Reading a nanobody interface on a winged helix-turn-helix protein

The starting design is a nanobody that rests its CDR2 and CDR3 loops against a winged helix-turn-helix domain-containing protein from Betaproteobacteria.

Target sequence: MQTIYTDTSNAAQRARLLDRLRTGPVSTFEARKNLEIMHPAGRIKELKDQGHKIEKLWVQEETETGVLHRIALYVLTGGEA

Starting nanobody: QVQLVESGGGSVQAGGSLRLSCAASGRTSSIQAMAWFRQAPGKERENVAVIILSLGVTYYAESVKGRFTISRDNAKNTVYLQMNSLKPEDTAVYYCAAIRRIDVNVRPAERYDYWGQGTQVTVSS

This is the structural model for those sequences.
Amino acid sequence: MQTIYTDTSNAAQRARLLDRLRTGPVSTFEARKNLEIMHPAGRIKELKDQGHKIEKLWVQEETETGVLHRIALYVLTGGEA
Amino acid sequence: QVQLVESGGGSVQAGGSLRLSCAASGRTSSIQAMAWFRQAPGKERENVAVIILSLGVTYYAESVKGRFTISRDNAKNTVYLQMNSLKPEDTAVYYCAAIRRIDVNVRPAERYDYWGQGTQVTVSS
Repeated sequence: MQTIYTDTSNAAQRARLLDRLRTGPVSTFEARKNLEIMHPAGRIKELKDQGHKIEKLWVQEETETGVLHRIALYVLTGGEA
Repeated sequence: QVQLVESGGGSVQAGGSLRLSCAASGRTSSIQAMAWFRQAPGKERENVAVIILSLGVTYYAESVKGRFTISRDNAKNTVYLQMNSLKPEDTAVYYCAAIRRIDVNVRPAERYDYWGQGTQVTVSS
């Protein structure tokens, strides 16, 4: 047995994502893996439509194979929750 | 390697202000965020504020929001914590910290690669 999200709706996903954004940047990978959000960009758009100010930050990180990759991070920049 | 040196701690009456500074030296281009943490006697070290160096975006603990401001002087590789409206519960040792990667959660202390030695802040009633 496991952690099972009992509410898989977009509203529940937005709530989890917003709570996480209040503590720091969130990558699309972290959103998928740790928050069980398959389409983070869609949830981000919906949060922005609700008035939250969220920006995308691009950072370069080295992958496990040594390749430099741009990673998108979502950052809550305003619209105090 | 990166070295962090804090300054600006001291004693102040409740309602007063202090400004902490943290000077980074060494391979400072390798760090992507800097933060302040604090530890009161008998308590766990807690994150106070974080600044993402590339964007200047900031995060604050709820207990200091509206009273503390983290900022950075890019020309000097120095980070500041302006502490206003200080309360006795703000009494703690304050630590500067730096992290090389921000594609992980930047709030937990165990994620931070470099630490200063700490500076005492004491707020009396």

Residues are numbered sequentially along each chain, not by an antibody scheme. In CDR2, the binder's Ile52 and Tyr59 lie against a target stretch spanning Thr23, Gly24 and Pro25, while its Leu55 and Val57 meet the target's strand residues Leu57 and Val75. In CDR3, Ile102 packs on the target's Val59 and Leu73, Val106 on Pro25, and Arg107 on Thr23. The binder's Arg101 forms a salt bridge with the target's Glu61, which also lies near the binder's Asp103.

All structures and changes in binding here come from computation, not experiment. Each variant is built on and compared with the template, meaning the best design so far.

What does Asn105Lys do in CDR3? It is predicted to weaken binding. The asparagine only grazes the target's Arg20, Thr23 and Glu30, and the lysine variant has no reliable pose. A longer, positive side chain might be unwelcome near Arg20, even with Glu30 close by.

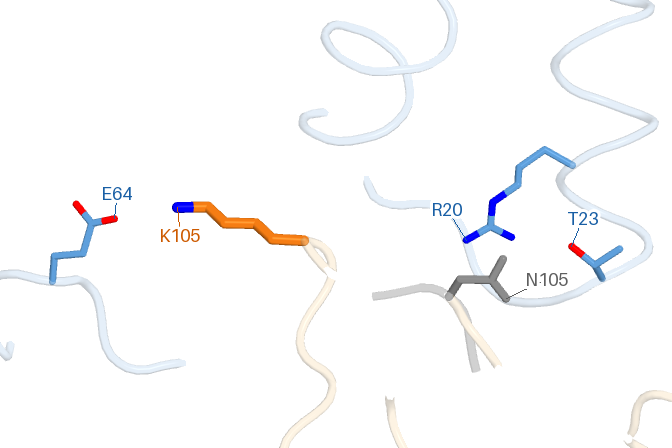
Asn105Lys laid onto the template's pose near the target's Arg20, Thr23 and Glu64, with the old side chain gray, the new one orange and target residues blue. Each close-up shows one of several predicted models, with close polar atoms joined by dashes; the text goes by what most predictions agree on, which may be fewer bonds.

How does Tyr59Leu in CDR2 fare together with Asn105Arg? The pair is predicted to impair binding, and the model cannot place it with confidence. Leucine removes the ring that lay across the target's Thr23, Gly24 and Pro25, while arginine again puts a long, positive side chain near Arg20. Either mutation could be responsible.

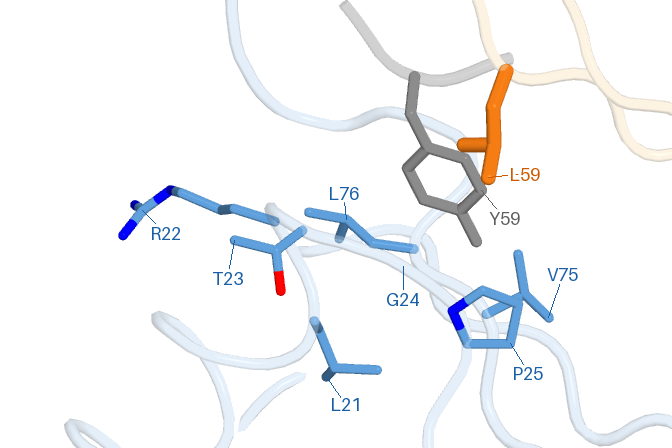
Tyr59Leu beside the target's Arg22, Thr23, Gly24 and Pro25.

What follows from Leu55Phe in CDR2 with Pro108Ala in CDR3? This variant is predicted to bind more tightly and becomes the template. Leucine packed on the target's Leu57, whereas phenylalanine also reaches Glu55 and Thr77. Position 108 makes no lasting contact with either side chain, but the neighboring Arg107 gains a hydrogen bond to the backbone of the target's Thr23. Broader packing by the ring or a more flexible CDR3 could each help, and the two cannot be separated.

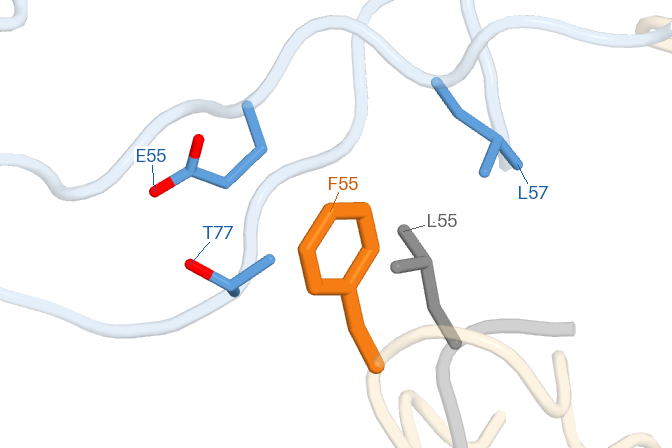
Leu55Phe with the target's Glu55, Leu57 and Thr77.

What happens when CDR3 takes both Ile102Val and Val104Leu? Predicted binding weakens, and no dependable pose emerges. In the template, Ile102 packs on the target's Leu57 and Leu73, and Val104 on Pro25, Val26 and Glu30. Shortening one side chain might leave a gap and lengthening the other might crowd the surface, though neither effect is isolated.

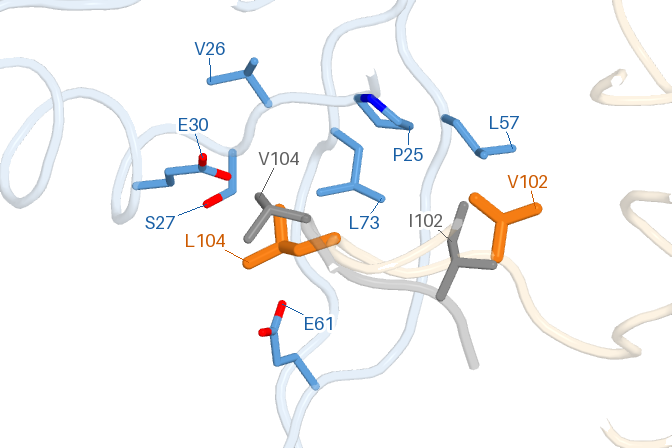
Ile102Val and Val104Leu among the target's Pro25, Val26, Glu30, Leu57 and Leu73.

What about Ile102Phe on its own? It is predicted to bind more weakly. Isoleucine fits against the target's Leu57 and Leu73, while phenylalanine leaves the complex without a convincing arrangement. Both are hydrophobic, so shape is the likelier issue: a rigid ring may not fit where a branched chain does.

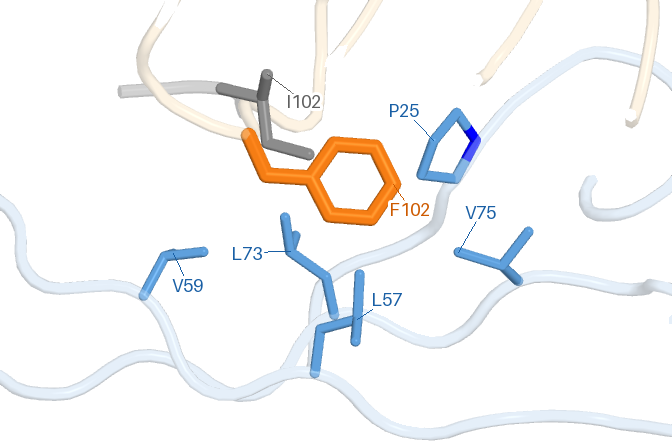
Ile102Phe near the target's Pro25, Leu57, Val59, Leu73 and Val75.

How does CDR2 respond to Val57Met? The mutation is predicted to weaken binding sharply. Valine sits against the target's Val75 and Thr77, and with methionine the binder's placement becomes uncertain. This spot may have room only for a short side chain.

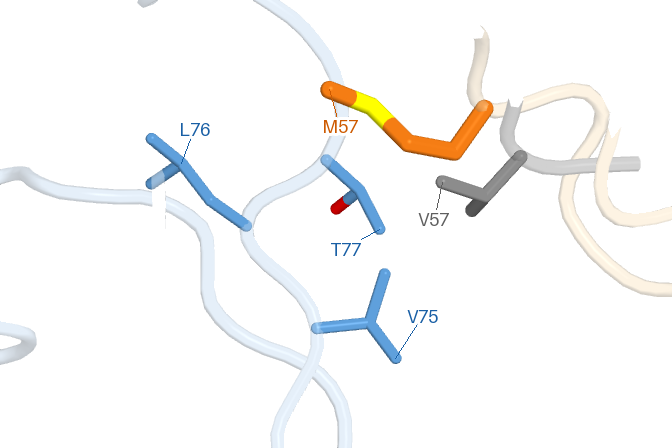
Val57Met facing the target's Val75, Leu76 and Thr77.

What comes of reversing a CDR3 charge with Arg101Asp? Predicted binding is essentially unchanged, so the template stays. The starting salt bridge with the target's Glu61 is already absent from this template, where arginine only brushes Gln60. Aspartate does the same, suggesting that charge matters little here in this pose.

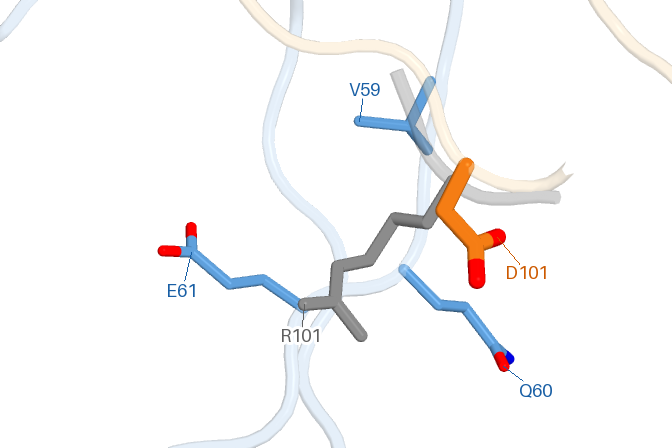
Arg101Asp next to the target's Val59, Gln60 and Glu61.

What is the effect of Ser54Asn in CDR2? The variant is predicted to bind about as well as the template and is not kept. Serine and asparagine both just skim the target's Leu57, as might be expected of small polar residues at an interface's edge. The binder's Phe55 adds packing on the target's Val75, without evident benefit.

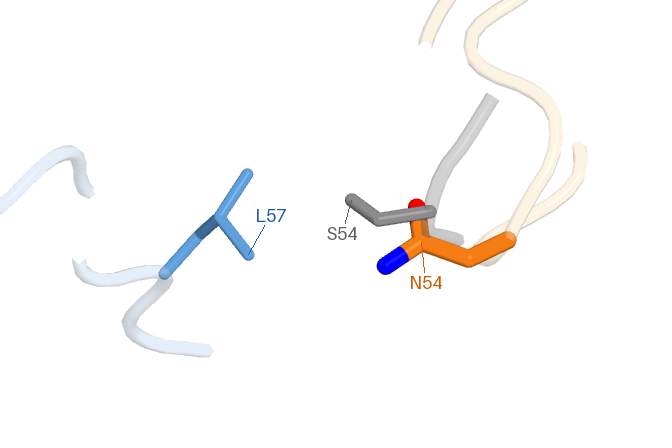
Ser54Asn beside the target's Leu57.

Where does Tyr59Asp lead? It is predicted to impair binding severely. Tyrosine covers the target's Thr23, Gly24 and Pro25, and the aspartate variant finds no trustworthy pose. A short, charged side chain offers little surface for packing and is costly to shield from water, which may explain the loss.

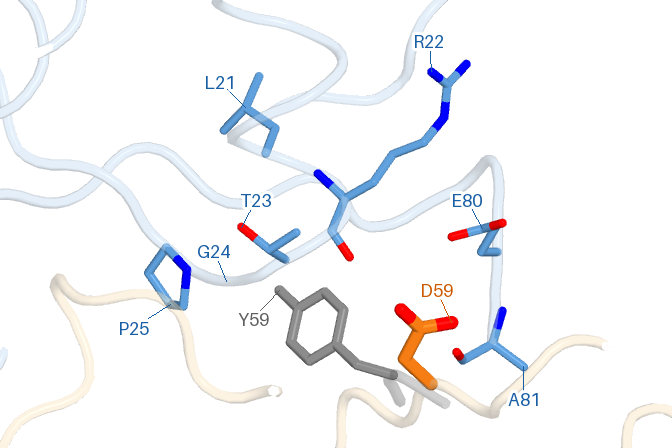
Tyr59Asp near the target's Arg22, Thr23, Gly24 and Pro25.

And what does Val57Thr do? It leaves predicted binding much as it was and is not carried forward. Valine packed on the target's Val75 and Thr77; threonine packs on Val75 and Leu76 and forms a hydrogen bond with the Leu76 backbone. The binder's Phe55 also picks up the target's Val75. Threonine has nearly valine's shape, so, alongside the methionine result, this suggests that size matters more than polarity here.

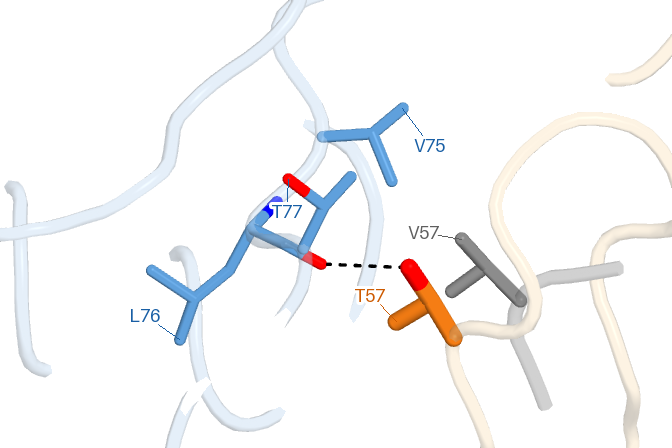
Val57Thr against the target's Val75, Leu76 and Thr77.

What changes with Arg111Asn in CDR3? It is predicted to strengthen binding greatly, making it the new template. Neither side chain keeps a steady contact with the target, yet the pose shifts. The binder's Tyr59 gains packing on the target's Arg22, Ile102 on Pro25, and Asn105 on Thr23. Meanwhile, its Phe55 leaves Glu55 and Thr77, and its Val57 also leaves Thr77. No contact at position 111 explains the gain, so the mutation may act indirectly through loop shape or charge.

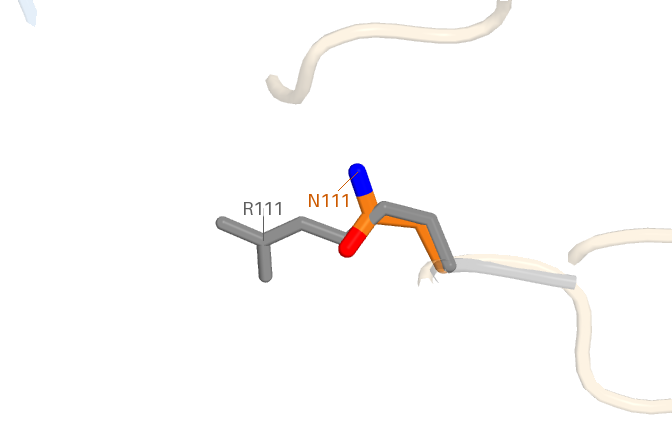
Arg111Asn, with the old binder laid onto the new pose and no target residue near enough to draw.

How does Tyr59Ile play out on this template? The variant is predicted to bind far more weakly. Tyrosine packs on the target's Arg22 and Gly24, whereas isoleucine makes only glancing contact with these and Thr23. The binder's Arg107 loses a hydrogen bond to the Arg22 backbone, although its Val57 regains the target's Thr77. Since aspartate also fared poorly, the ring's reach and flat face probably matter more than hydrophobicity alone.

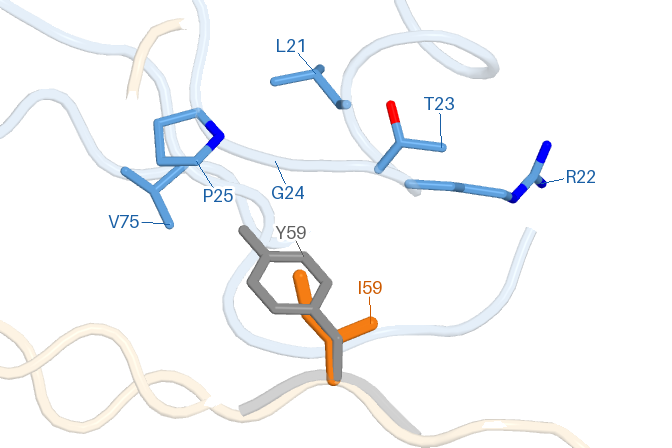
Tyr59Ile alongside the target's Arg22, Thr23, Gly24 and Pro25.

What results from Asn105Ser? It is predicted to weaken binding substantially. Asparagine now packs on the target's Thr23, but serine gives up that contact and barely reaches Arg20. Taken with the earlier lysine variant, this points to a preference for a neutral side chain of intermediate length.

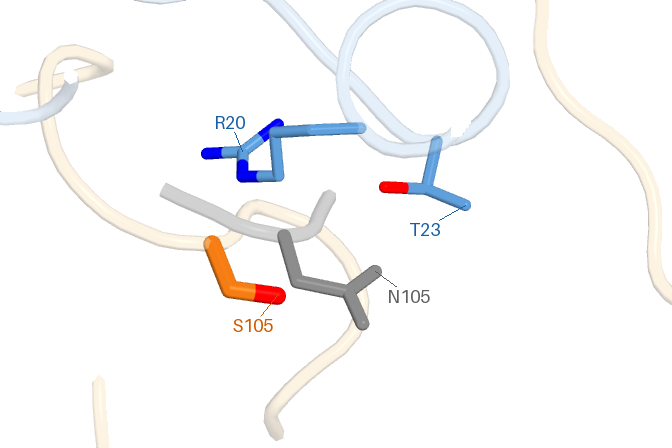
Asn105Ser near the target's Arg20 and Thr23.

What if Tyr59Asp is combined with Asp103Asn in CDR3? Predicted binding falls steeply, and the pose is unresolved. In the template, Asp103 forms hydrogen bonds with the backbone and side chain of the target's Ser27 and packs on Val26, Ser27, Glu30 and Leu73, despite sharing Glu30's negative charge. Asparagine would remove that repulsion, but the variant also loses the tyrosine that lay on Arg22 and Gly24. Because Tyr59Asp was very damaging alone, little can be concluded about Asp103Asn.

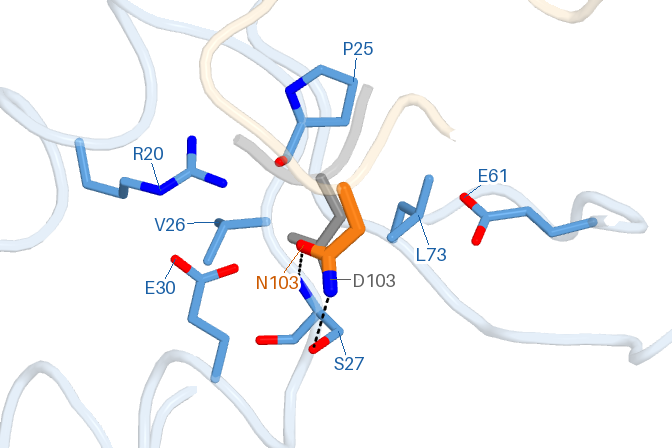
Asp103Asn among the target's Val26, Ser27, Glu30 and Leu73.

How does Arg101Asn compare? It is predicted to improve binding, and the template takes it on. Neither arginine nor asparagine holds a steady contact with the target, so the contacts offer no explanation. Aspartate made no difference here on an earlier template, which cautions against assuming that removing the positive charge is enough.

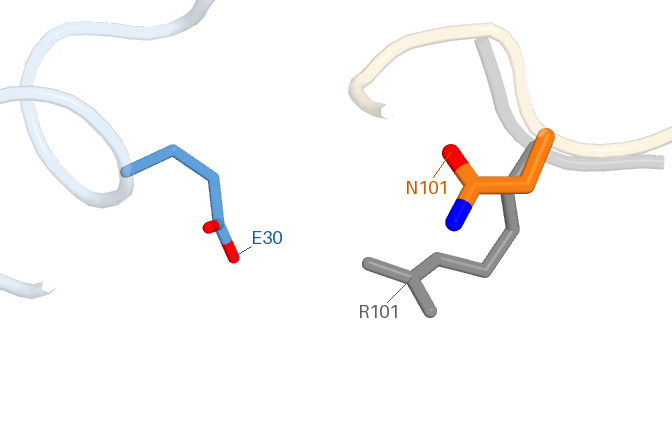
Arg101Asn with the target's Glu30.

What does adding one carbon through Asp103Glu do? This mutation is predicted to impair binding greatly. Glutamate keeps a hydrogen bond to the target's Ser27 and packs on Ser27 and Leu73, but loses the Ser27 backbone bond and the packing on Val26 and Glu30. Its charge now lies near Glu61 instead of Glu30. The binder's Tyr59 also comes off Arg22, while Asn101 gains packing on Glu61 and Val106 on Pro25. With the charge unchanged, aspartate's shorter reach appears to be what suits this site.

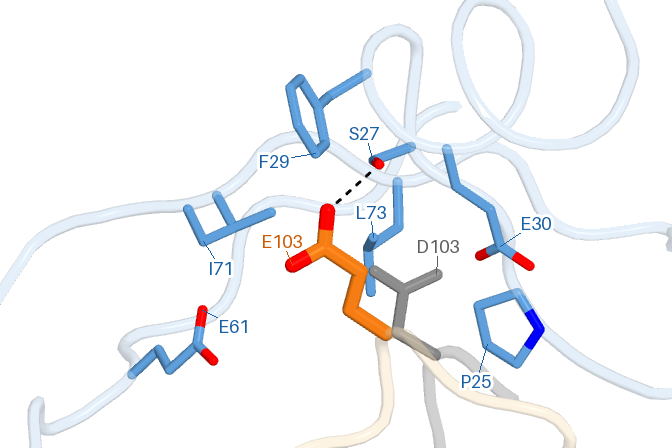
Asp103Glu near the target's Ser27, Glu30, Glu61 and Leu73.

What do Ile102Val and Asp103Ile do together? The pair is predicted to bind much more weakly, with no credible pose. Valine trims the side chain that packed on the target's Pro25 and Leu73, and isoleucine cannot supply aspartate's hydrogen bonds to Ser27. Losing those bonds is a plausible cause, but both mutations may contribute.

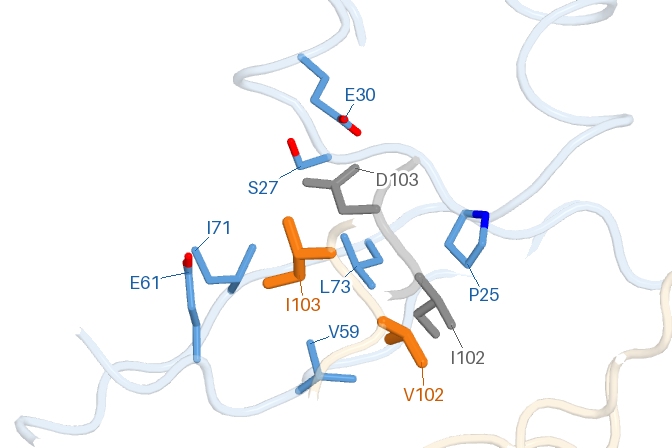
Ile102Val and Asp103Ile with the target's Pro25, Ser27, Glu30 and Leu73.

The best design overall carries Leu55Phe, Arg101Asn, Pro108Ala and Arg111Asn. It is predicted to bind far more tightly than the starting nanobody, and its modelled interface is moderately confident.

Final nanobody: QVQLVESGGGSVQAGGSLRLSCAASGRTSSIQAMAWFRQAPGKERENVAVIILSFGVTYYAESVKGRFTISRDNAKNTVYLQMNSLKPEDTAVYYCAAIRNIDVNVRAAENYDYWGQGTQVTVSS

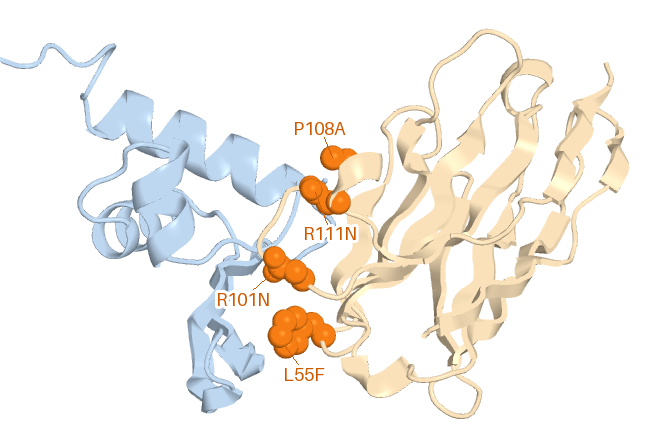
The final complex, with the target pale blue, the binder pale orange and the side chains that differ from the start as orange spheres.

On this target, the predictions favor a binder that covers the stretch from Arg20 to Ser27 and the neighboring hydrophobic strands. In CDR2, they favor tyrosine at position 59 against the target's Arg22 and Gly24, and a short, branched residue at 57 against Val75. Ile52 covers the target's Pro25, and Phe55 covers its Leu57 and Val59, though the phenylalanine was never introduced alone. The framework's Lys65 adds a hydrogen bond to the target's Ala81 backbone.

In CDR3, they favor isoleucine at 102 against the target's Pro25 and Leu73, aspartate at 103 bonding to Ser27, and asparagine at 105 on Thr23. The backbones of Val104 and Val106 form hydrogen bonds with the target's Arg20 and Thr23, respectively, and Arg107 packs on Thr23. Asparagine is preferred to arginine at 101 and 111, although neither position steadily touches the target.

The predictions argue against replacing the ring at binder position 59 with isoleucine or aspartate, enlarging 57 or 102, lengthening 103, or putting lysine or serine at 105. They favor preserving the close fit of these contact residues while exploring loop positions just outside the interface.